# An antibody Fv against a bacterial rhodanese domain protein

## The starting design and how it sits

The starting design is an antibody Fv, a pair of heavy and light variable domains, set against the helices and loops of a bacterial rhodanese domain protein. All structures and binding outcomes here come from computation, and none has been measured.

Target sequence: MDHSPGFLKIVNEAQPRVKEITIEQARERLAKNPKAVLIDVREDSEWQKGHAAEAMHLGKGILERDIEKAIPDQNTELIMYCGGGFRSIMSADNAQKMGYKNVYSLAGGYKAMLQGQWPMKT

Starting design: VH: EVQLVQSGAEVKKPGESLKISCKGSGYFFARIYIGWVRQMPGKGLEWMGIIYPAASVIRYSPSFQGQVTISADKSITTAYLQWSSLKASDTAMYYCARPLFVGGNALEYWGQGTLVTVSS VL: DIVMTQTPLSSPVTLGQPASISCRSSQSLLQINGGYYLSWLQQRPGQPPRLLIYKASTRASGVPDRFSGSGAGTDFTLKISRVEAEDVGVYYCMQTLQLPKTFGGGTKVEIK

Folding the sequences together gives this model.
């Protein structure tokens, strides 16, 4: 329910560097750019219980290790989501440090996507 | 410009099958929901369901679950509404519509409608 | 399902006079990312529906400024400041917060 103070501290420090978008804006971007990639940065157990259709799964714990193999073109537009929009700020910040130039974090995460009627799969 | 063009009017008998179409153009069809709305003669609007064509994610109104089939063919940017066995009570105008995402999924674009008449 | 209750059922109006249509939802239409997922549609005789207002108060492209929407929570209003002959038709509110999407019963606006 509440995030710990230390976690919020590092999220708040990263947040000014990260572009955040709403679920509506994310839907529009994906609809306009066929090459944009939606990335679920949640854990495997969360993914298995349901996830956005067309999402690629790159868990936060392995993102930095695997993203260059998965998405070699650093100009690719990336939209990252987690459960509530906090973990994905951290992931977006790190992807930008690695040279990805067009990275967004989805505000409200999976919870907002569910309420917003995002297409889902299991 | 975004356009939704529906197939023409249909006159059918009870028990017959039917598939009507909605062709979308002017946008990336695969990644936008397209929905179906029924309007019975002299009545209001009823939401039937939607499809997300890229992943074939379909959601039906409970009132229409099991009564119709919604589908899409991305390669020709066309959504479909189909009945395996029509009833007289299926007589209605059928619209396809697609959302404005930044407008809260409000239905901004509508097809012209397909009149389906089912009578013996 | 979110029930949408629309009043009045019929609104006969003298040309040039205002009209006001009410819509009430059975639960709040506020979305997590903000905004009320309530829209207003106009259906002129013999035509498909046309989007007038989305997110309670934002006019859709090409909609005259005599149409305005307001409201919050569960109570919403569409106003036509001065009714013109072309405004004859049926007006529907619609919630798009949850599936199934649901419509109000409609309000017929006609010139008396």

Binder residues carry the prefix H: for the heavy chain or L: for the light chain, and target residues have no prefix. Numbering runs sequentially along each chain and follows no antibody convention.

In CDR-H1, H:F28 rests on A31 and P34, where a target helix gives way to a loop, and H:R31 forms a salt bridge with E54. CDR-H2 lies against E54, P119 and K121, while CDR-H3 covers the helical face bearing E24, R27 and E28. The light chain also reaches E24, through H-bonding L:Y37 and charged L:K55, and its CDR-L1 and CDR-L3 loops gather around Q115 and Q117. Each trial makes one or more swaps in the running best and is compared with it.

## The target helix and the light chain contacts

Trial 1 makes the swap H:F101Y in CDR-H3, and the modelled interaction gets stronger. The phenylalanine lies against R27 and E28, whereas the tyrosine lies against R27 alone. A hydroxyl may make the ring more comfortable on this charged surface, but no new hydrogen bond appears, and the contacts do not explain the gain. The swap is carried forward.

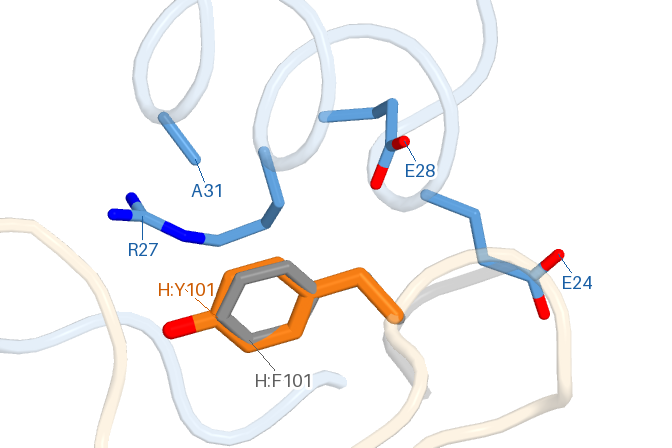
H:F101Y is shown with the old side chain in gray, the new one in orange, and target residues E24, R27, E28 and A31 in blue. Here and below, any dashes link polar atoms that lie close in one sampled model; the text counts only contacts that most of the models share.

Trial 2 combines L:K55Y + L:L97F, and the result is superior by the score. In CDR-L2, the lysine's salt bridge to E24 becomes a hydrogen bond from tyrosine. In CDR-L3, phenylalanine does what leucine does, leaning on Q115 while its backbone bonds to Q117. Elsewhere, L:N33 gives up its hydrogen bonds to the backbone of I23 and A107. The rings may fill the interface better, but neither swap is tested alone, so neither can take the credit. Both enter the running best.

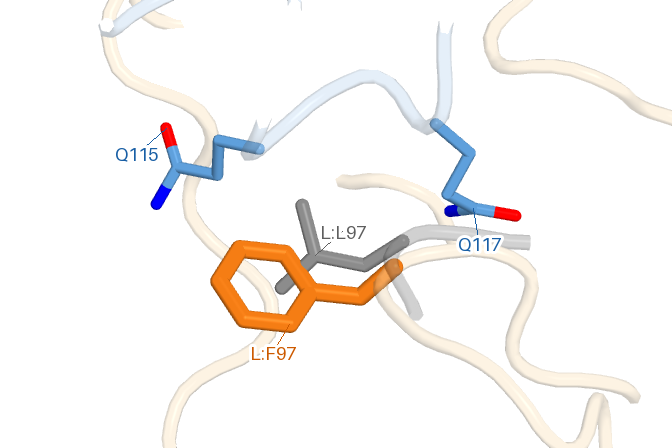
The L:L97F swap appears beside target residues Q115 and Q117.

With H:Y101W in trial 3, the modelled interaction gets much weaker. In the running best, the tyrosine now sits against E28, A31 and K32. Tryptophan touches the same residues, while H:R31 loses its hydrogen bond to the backbone of P34. The larger indole may fit awkwardly on the helix, though such modest changes in contacts leave the size of the loss unexplained. Tyrosine stays.

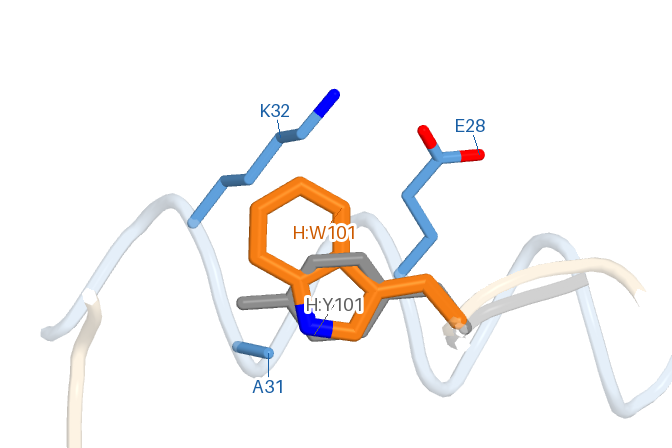
H:Y101W is drawn with E28, A31 and K32 of the target.

## CDR-H2 and CDR-L1

Trial 4 introduces H:Y52M in CDR-H2 and is far inferior by the score. In the running best, H:Y52 hydrogen bonds to R27 and E54 and presses against both of them and P119. Methionine is flexible and has neither a ring nor a hydroxyl, so it probably cannot do the same work. The variant yields no reliable pose, which leaves its contacts unknown, and it is set aside.

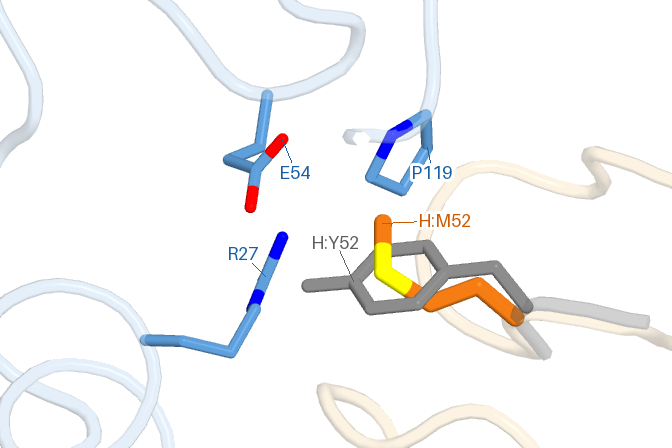
Target residues R27, E54 and P119 accompany this view of H:Y52M.

Trial 5, L:Q31N in CDR-L1, leaves the modelled interaction about the same. Glutamine rests against Q115, while asparagine, with the same amide on a shorter arm, only grazes Q115 and G116. The closer contact therefore seems to contribute little. The running best keeps glutamine.

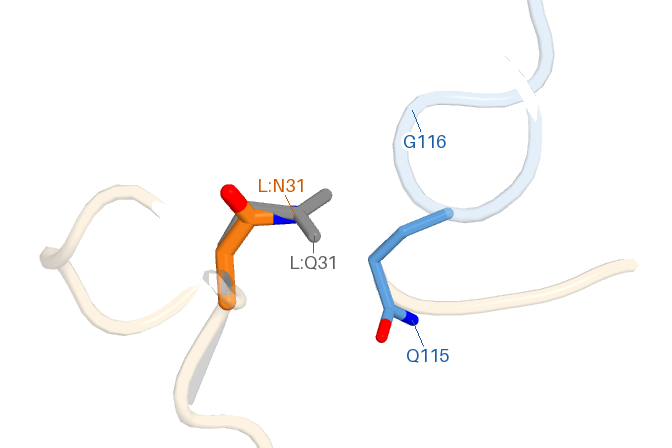
L:Q31N is seen next to the target's Q115 and G116.

In trial 6 the swap is H:Y52S, and the modelled interaction becomes much weaker. Serine retains a hydroxyl but holds it close to the backbone, probably too far from R27 and E54, and it has no ring to lay on P119. This remains an inference, since the variant cannot be placed on the target with confidence. A hydroxyl alone appears insufficient, and tyrosine is retained.

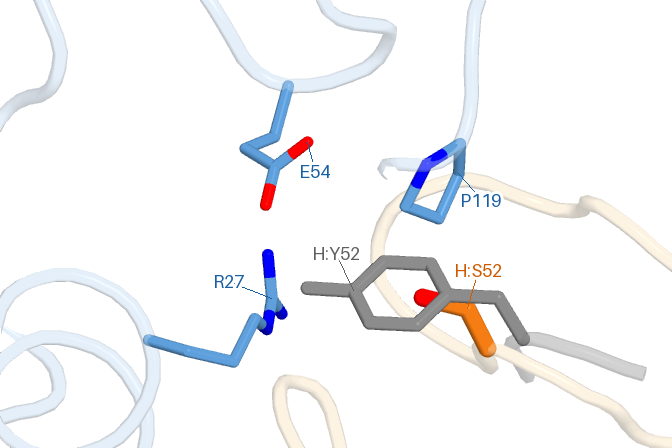
A close view shows H:Y52S with target residues R27, E54 and P119.

Trial 7 tests H:Y52D, which is far inferior by the score. Again no dependable pose emerges. Aspartate could in principle pair with R27, but it would also bring negative charge toward E54 and remove the aromatic surface that meets P119. Since methionine and serine also fare badly without any charge, the loss of tyrosine's shape and reach is the simpler reading. The running best is unchanged.

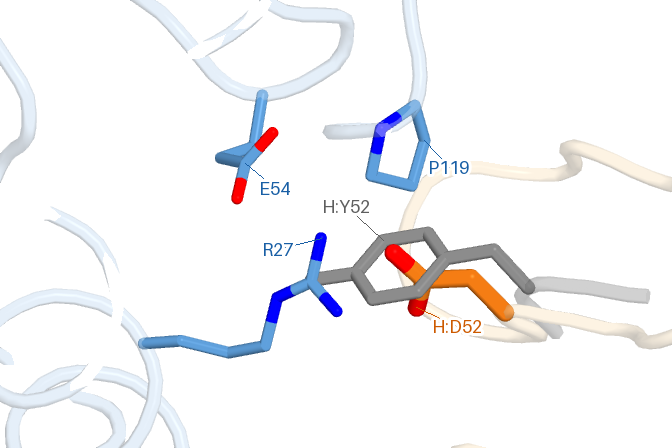
H:Y52D is pictured among R27, E54 and P119 of the target.

## CDR-H1 at the end of the helix

Trial 8 makes H:F28M and comes out about level by the score. Phenylalanine touches A31 and P34, whereas methionine touches K32 and P34. Nearby, H:R31 loses both its packing and its hydrogen bond at P34. One nonpolar contact seems to substitute for another, suggesting that this position does not need a ring. The swap is not adopted.

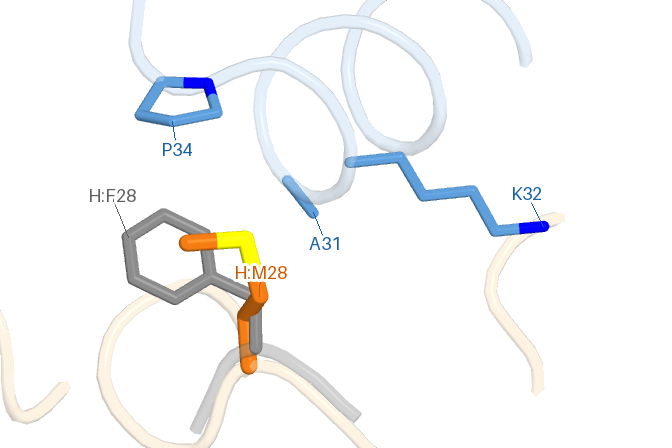
The H:F28M swap is shown with target residues A31, K32 and P34.

Trial 9 makes H:F28N, and the modelled interaction grows stronger. Asparagine gives up the ring's contact with P34 but stays against A31 and adds a hydrogen bond to its backbone. Carbonyls near the end of a helix often lack partners within the helix, so a small amide plausibly suits this site in a way that phenylalanine and methionine cannot. H:R31 again lets go of P34, and H:V102 loses touch with E28, without cancelling the gain. H:N28 joins the running best.

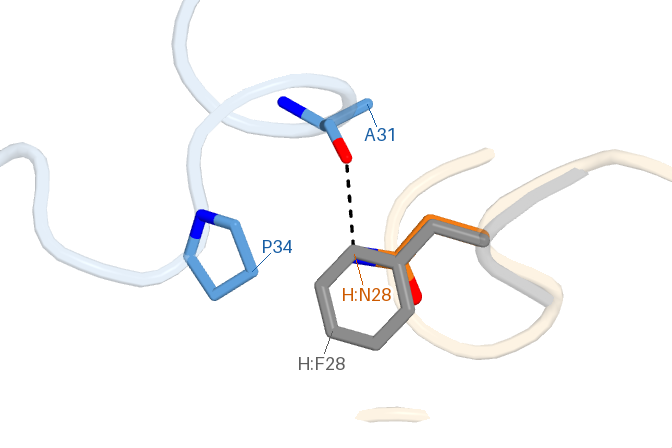
H:F28N appears alongside the target's A31 and P34.

## Around R27, E54 and Q117

Trial 10 pairs H:V102W + H:N105D in CDR-H3, and the design is far inferior by the score. Valine sits against E24 and Q25, while tryptophan lies on Q25 and E28 and hydrogen bonds to the latter. The asparagine only brushes E24, G116 and Q117, whereas aspartate forms a salt bridge with R27.

Meanwhile, H:Y52 loses its hold on R27 and its packing against E54. The new interactions may come at the expense of more valuable ones, although the effect cannot be assigned to either swap alone. Neither is kept.

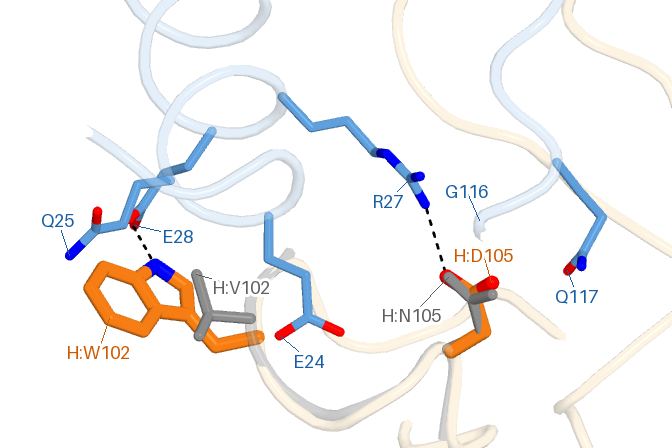
H:V102W + H:N105D is drawn with target residues E24, Q25, R27, E28, G116 and Q117.

In trial 11, H:R31S in CDR-H1 makes the modelled interaction much weaker. Arginine forms a salt bridge with E54, hydrogen bonds to the backbone of L30 and rests on A31. Serine keeps only the A31 contact. The backbone bond from H:A55 to K121 also disappears, although H:V102 regains E28. Arginine's length and positive charge probably let it engage the helix and the E54 loop together, and it stays in place.

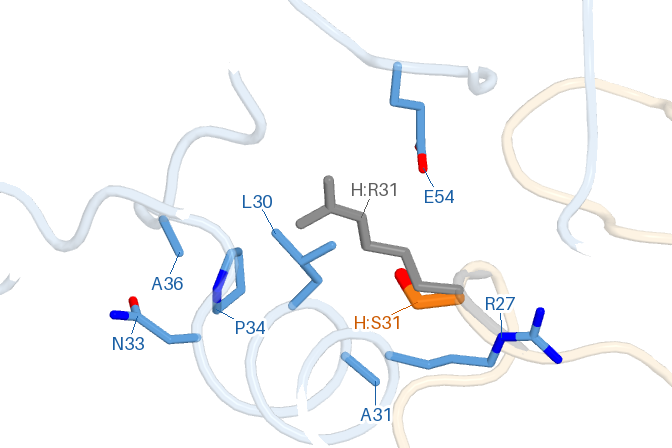
H:R31S is set among target residues R27, L30, A31, N33, P34, A36 and E54.

Trial 12 places L:L99F in CDR-L3, with essentially no change by the score. Leucine and phenylalanine both lie against Q117. L:K101 gains a hydrogen bond to Q117, while H:V102 loses contact with Q25. These changes may offset each other, or each may matter little. The position seems to tolerate a larger hydrophobic group without benefiting from it, and leucine remains.

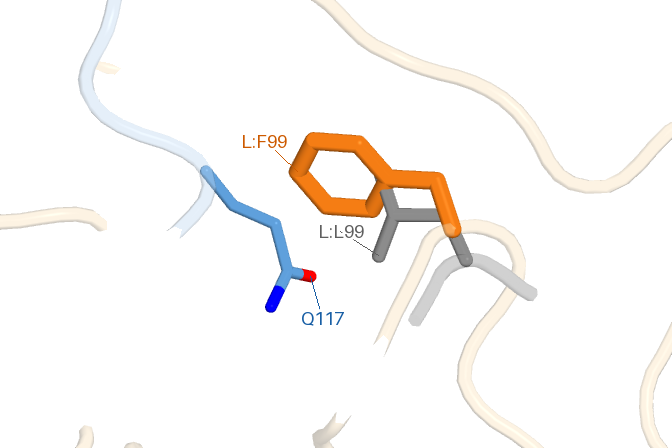
L:L99F is shown beside Q117 of the target.

Trial 13 brings H:A55P into CDR-H2, and the modelled interaction weakens sharply. The alanine hydrogen bonds to K121 through its backbone, while proline lacks that bond and instead touches A53 and E54. H:R31 loses its salt bridge to E54 and its bond to L30, though H:N105 gains a bond to the backbone of G116. Proline has no amide hydrogen and restricts backbone shape, so it may reshape the loop and crowd the arginine away from E54. Alanine is retained.

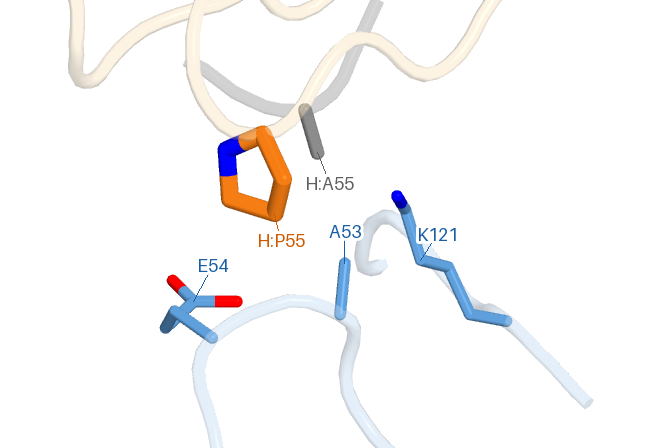
The view of H:A55P includes target residues A53, E54 and K121.

Trial 14 joins H:R31F + L:Y37F and is far inferior by the score. H:F31 still rests on A31, and its backbone bonds to R27, but arginine's links to E54 and L30 are gone. In CDR-L1, removing the tyrosine hydroxyl reduces a hydrogen bond with E24 to a glancing contact. The bond between H:A55 and K121 is lost too. Trial 11 suggests that removing the arginine could be enough to explain the drop, so the separate cost of L:Y37F is unknown. Both swaps are discarded.

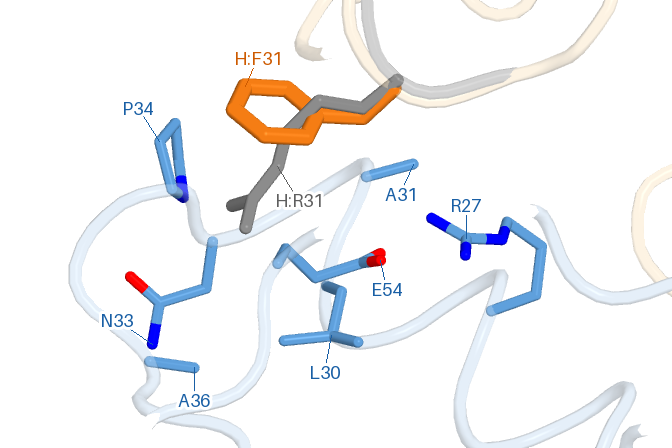
H:R31F appears with R27, L30, A31, N33, P34, A36 and E54 of the target.

With H:V102Y in trial 15, the modelled interaction gets weaker. Tyrosine keeps valine's contacts with E24 and Q25 and adds packing and a hydrogen bond at E28, while H:N105 bonds to the backbone of G116. Yet H:Y52 loses its hydrogen bond and packing with R27, as it does in trial 10. A bulky ring at H:102 may therefore disturb the fit of a neighbouring loop. Valine stays.

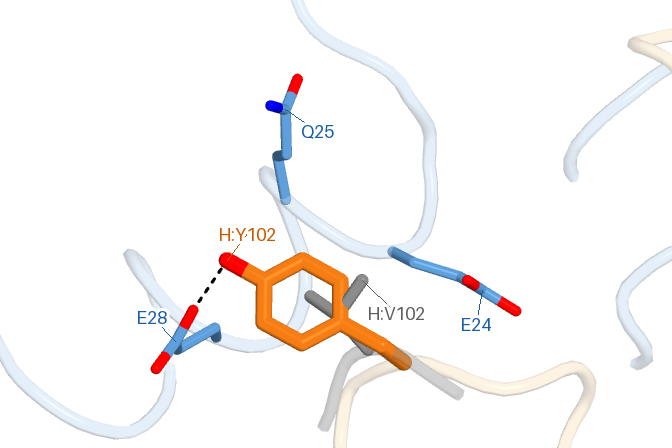
H:V102Y is pictured with target residues E24, Q25 and E28.

Trial 16 tests H:Y52W, and the variant is far inferior by the score. Tryptophan lies against Q117 and P119 but makes none of tyrosine's contacts with R27 and E54, and H:A55 loses its bond to K121. Gains elsewhere do not compensate: H:V102 touches E28, H:N105 bonds to R27, and L:N33 bonds to the backbone of I23. Together with methionine, serine and aspartate, this suggests that the site needs both a ring of suitable size and a hydroxyl at its tip. The swap is dropped.

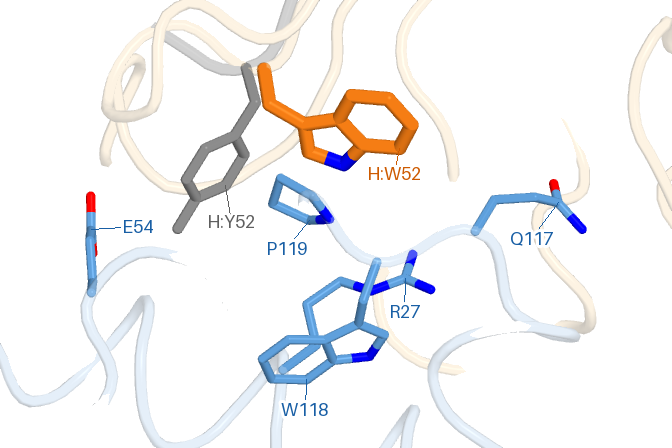
H:Y52W is shown with the target's R27, E54, Q117, W118 and P119.

## The whole interface

The overall best is the design from trial 9, carrying H:F28N + H:F101Y + L:K55Y + L:L97F. It is far superior to the start by the score, and its interface is predicted with confidence.

Final design: VH: EVQLVQSGAEVKKPGESLKISCKGSGYNFARIYIGWVRQMPGKGLEWMGIIYPAASVIRYSPSFQGQVTISADKSITTAYLQWSSLKASDTAMYYCARPLYVGGNALEYWGQGTLVTVSS VL: DIVMTQTPLSSPVTLGQPASISCRSSQSLLQINGGYYLSWLQQRPGQPPRLLIYYASTRASGVPDRFSGSGAGTDFTLKISRVEAEDVGVYYCMQTFQLPKTFGGGTKVEIK

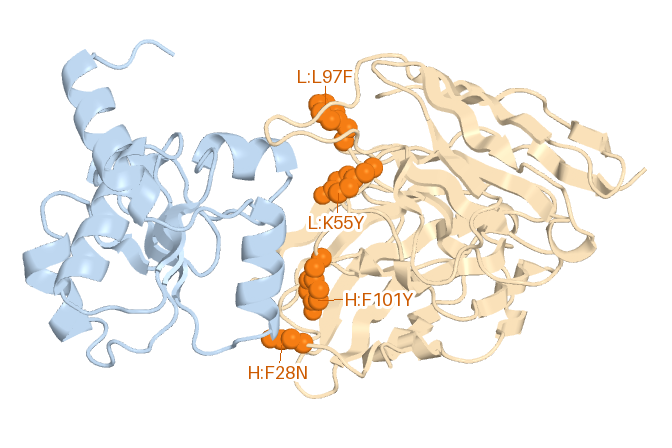
The whole final complex shows the target in pale blue and the binder in pale orange, with side chains that differ from the start as orange spheres.

## What this target wants from a binder

The predictions most clearly favor a binder that engages R27 and E54 together. That calls for tyrosine at H:52, bonding to both while covering P119, and a long, positive arginine at H:31, reaching E54 and the backbone of L30. Alanine at H:55 accommodates this arrangement and bonds to K121 through its backbone.

Along the helix, the predictions favor a small amide at H:28, tyrosine at H:101 and compact valine at H:102. E24 takes hydrogen bonds from the backbone of H:G103 and H:G104 and from L:Y37 and L:Y55, while the light chain holds Q115 and Q117 through packing and backbone hydrogen bonds. L:Y55 and L:F97 are supported only as a pair, and L:31 and L:99 tolerate the conservative swaps tried.

The predictions disfavor replacing H:Y52 or H:R31, putting proline at H:55 or tryptophan at H:101, and adding a large ring at H:102. New contacts tend to bring no predicted benefit when they come with a looser hold of H:Y52 and H:R31 on R27 and E54.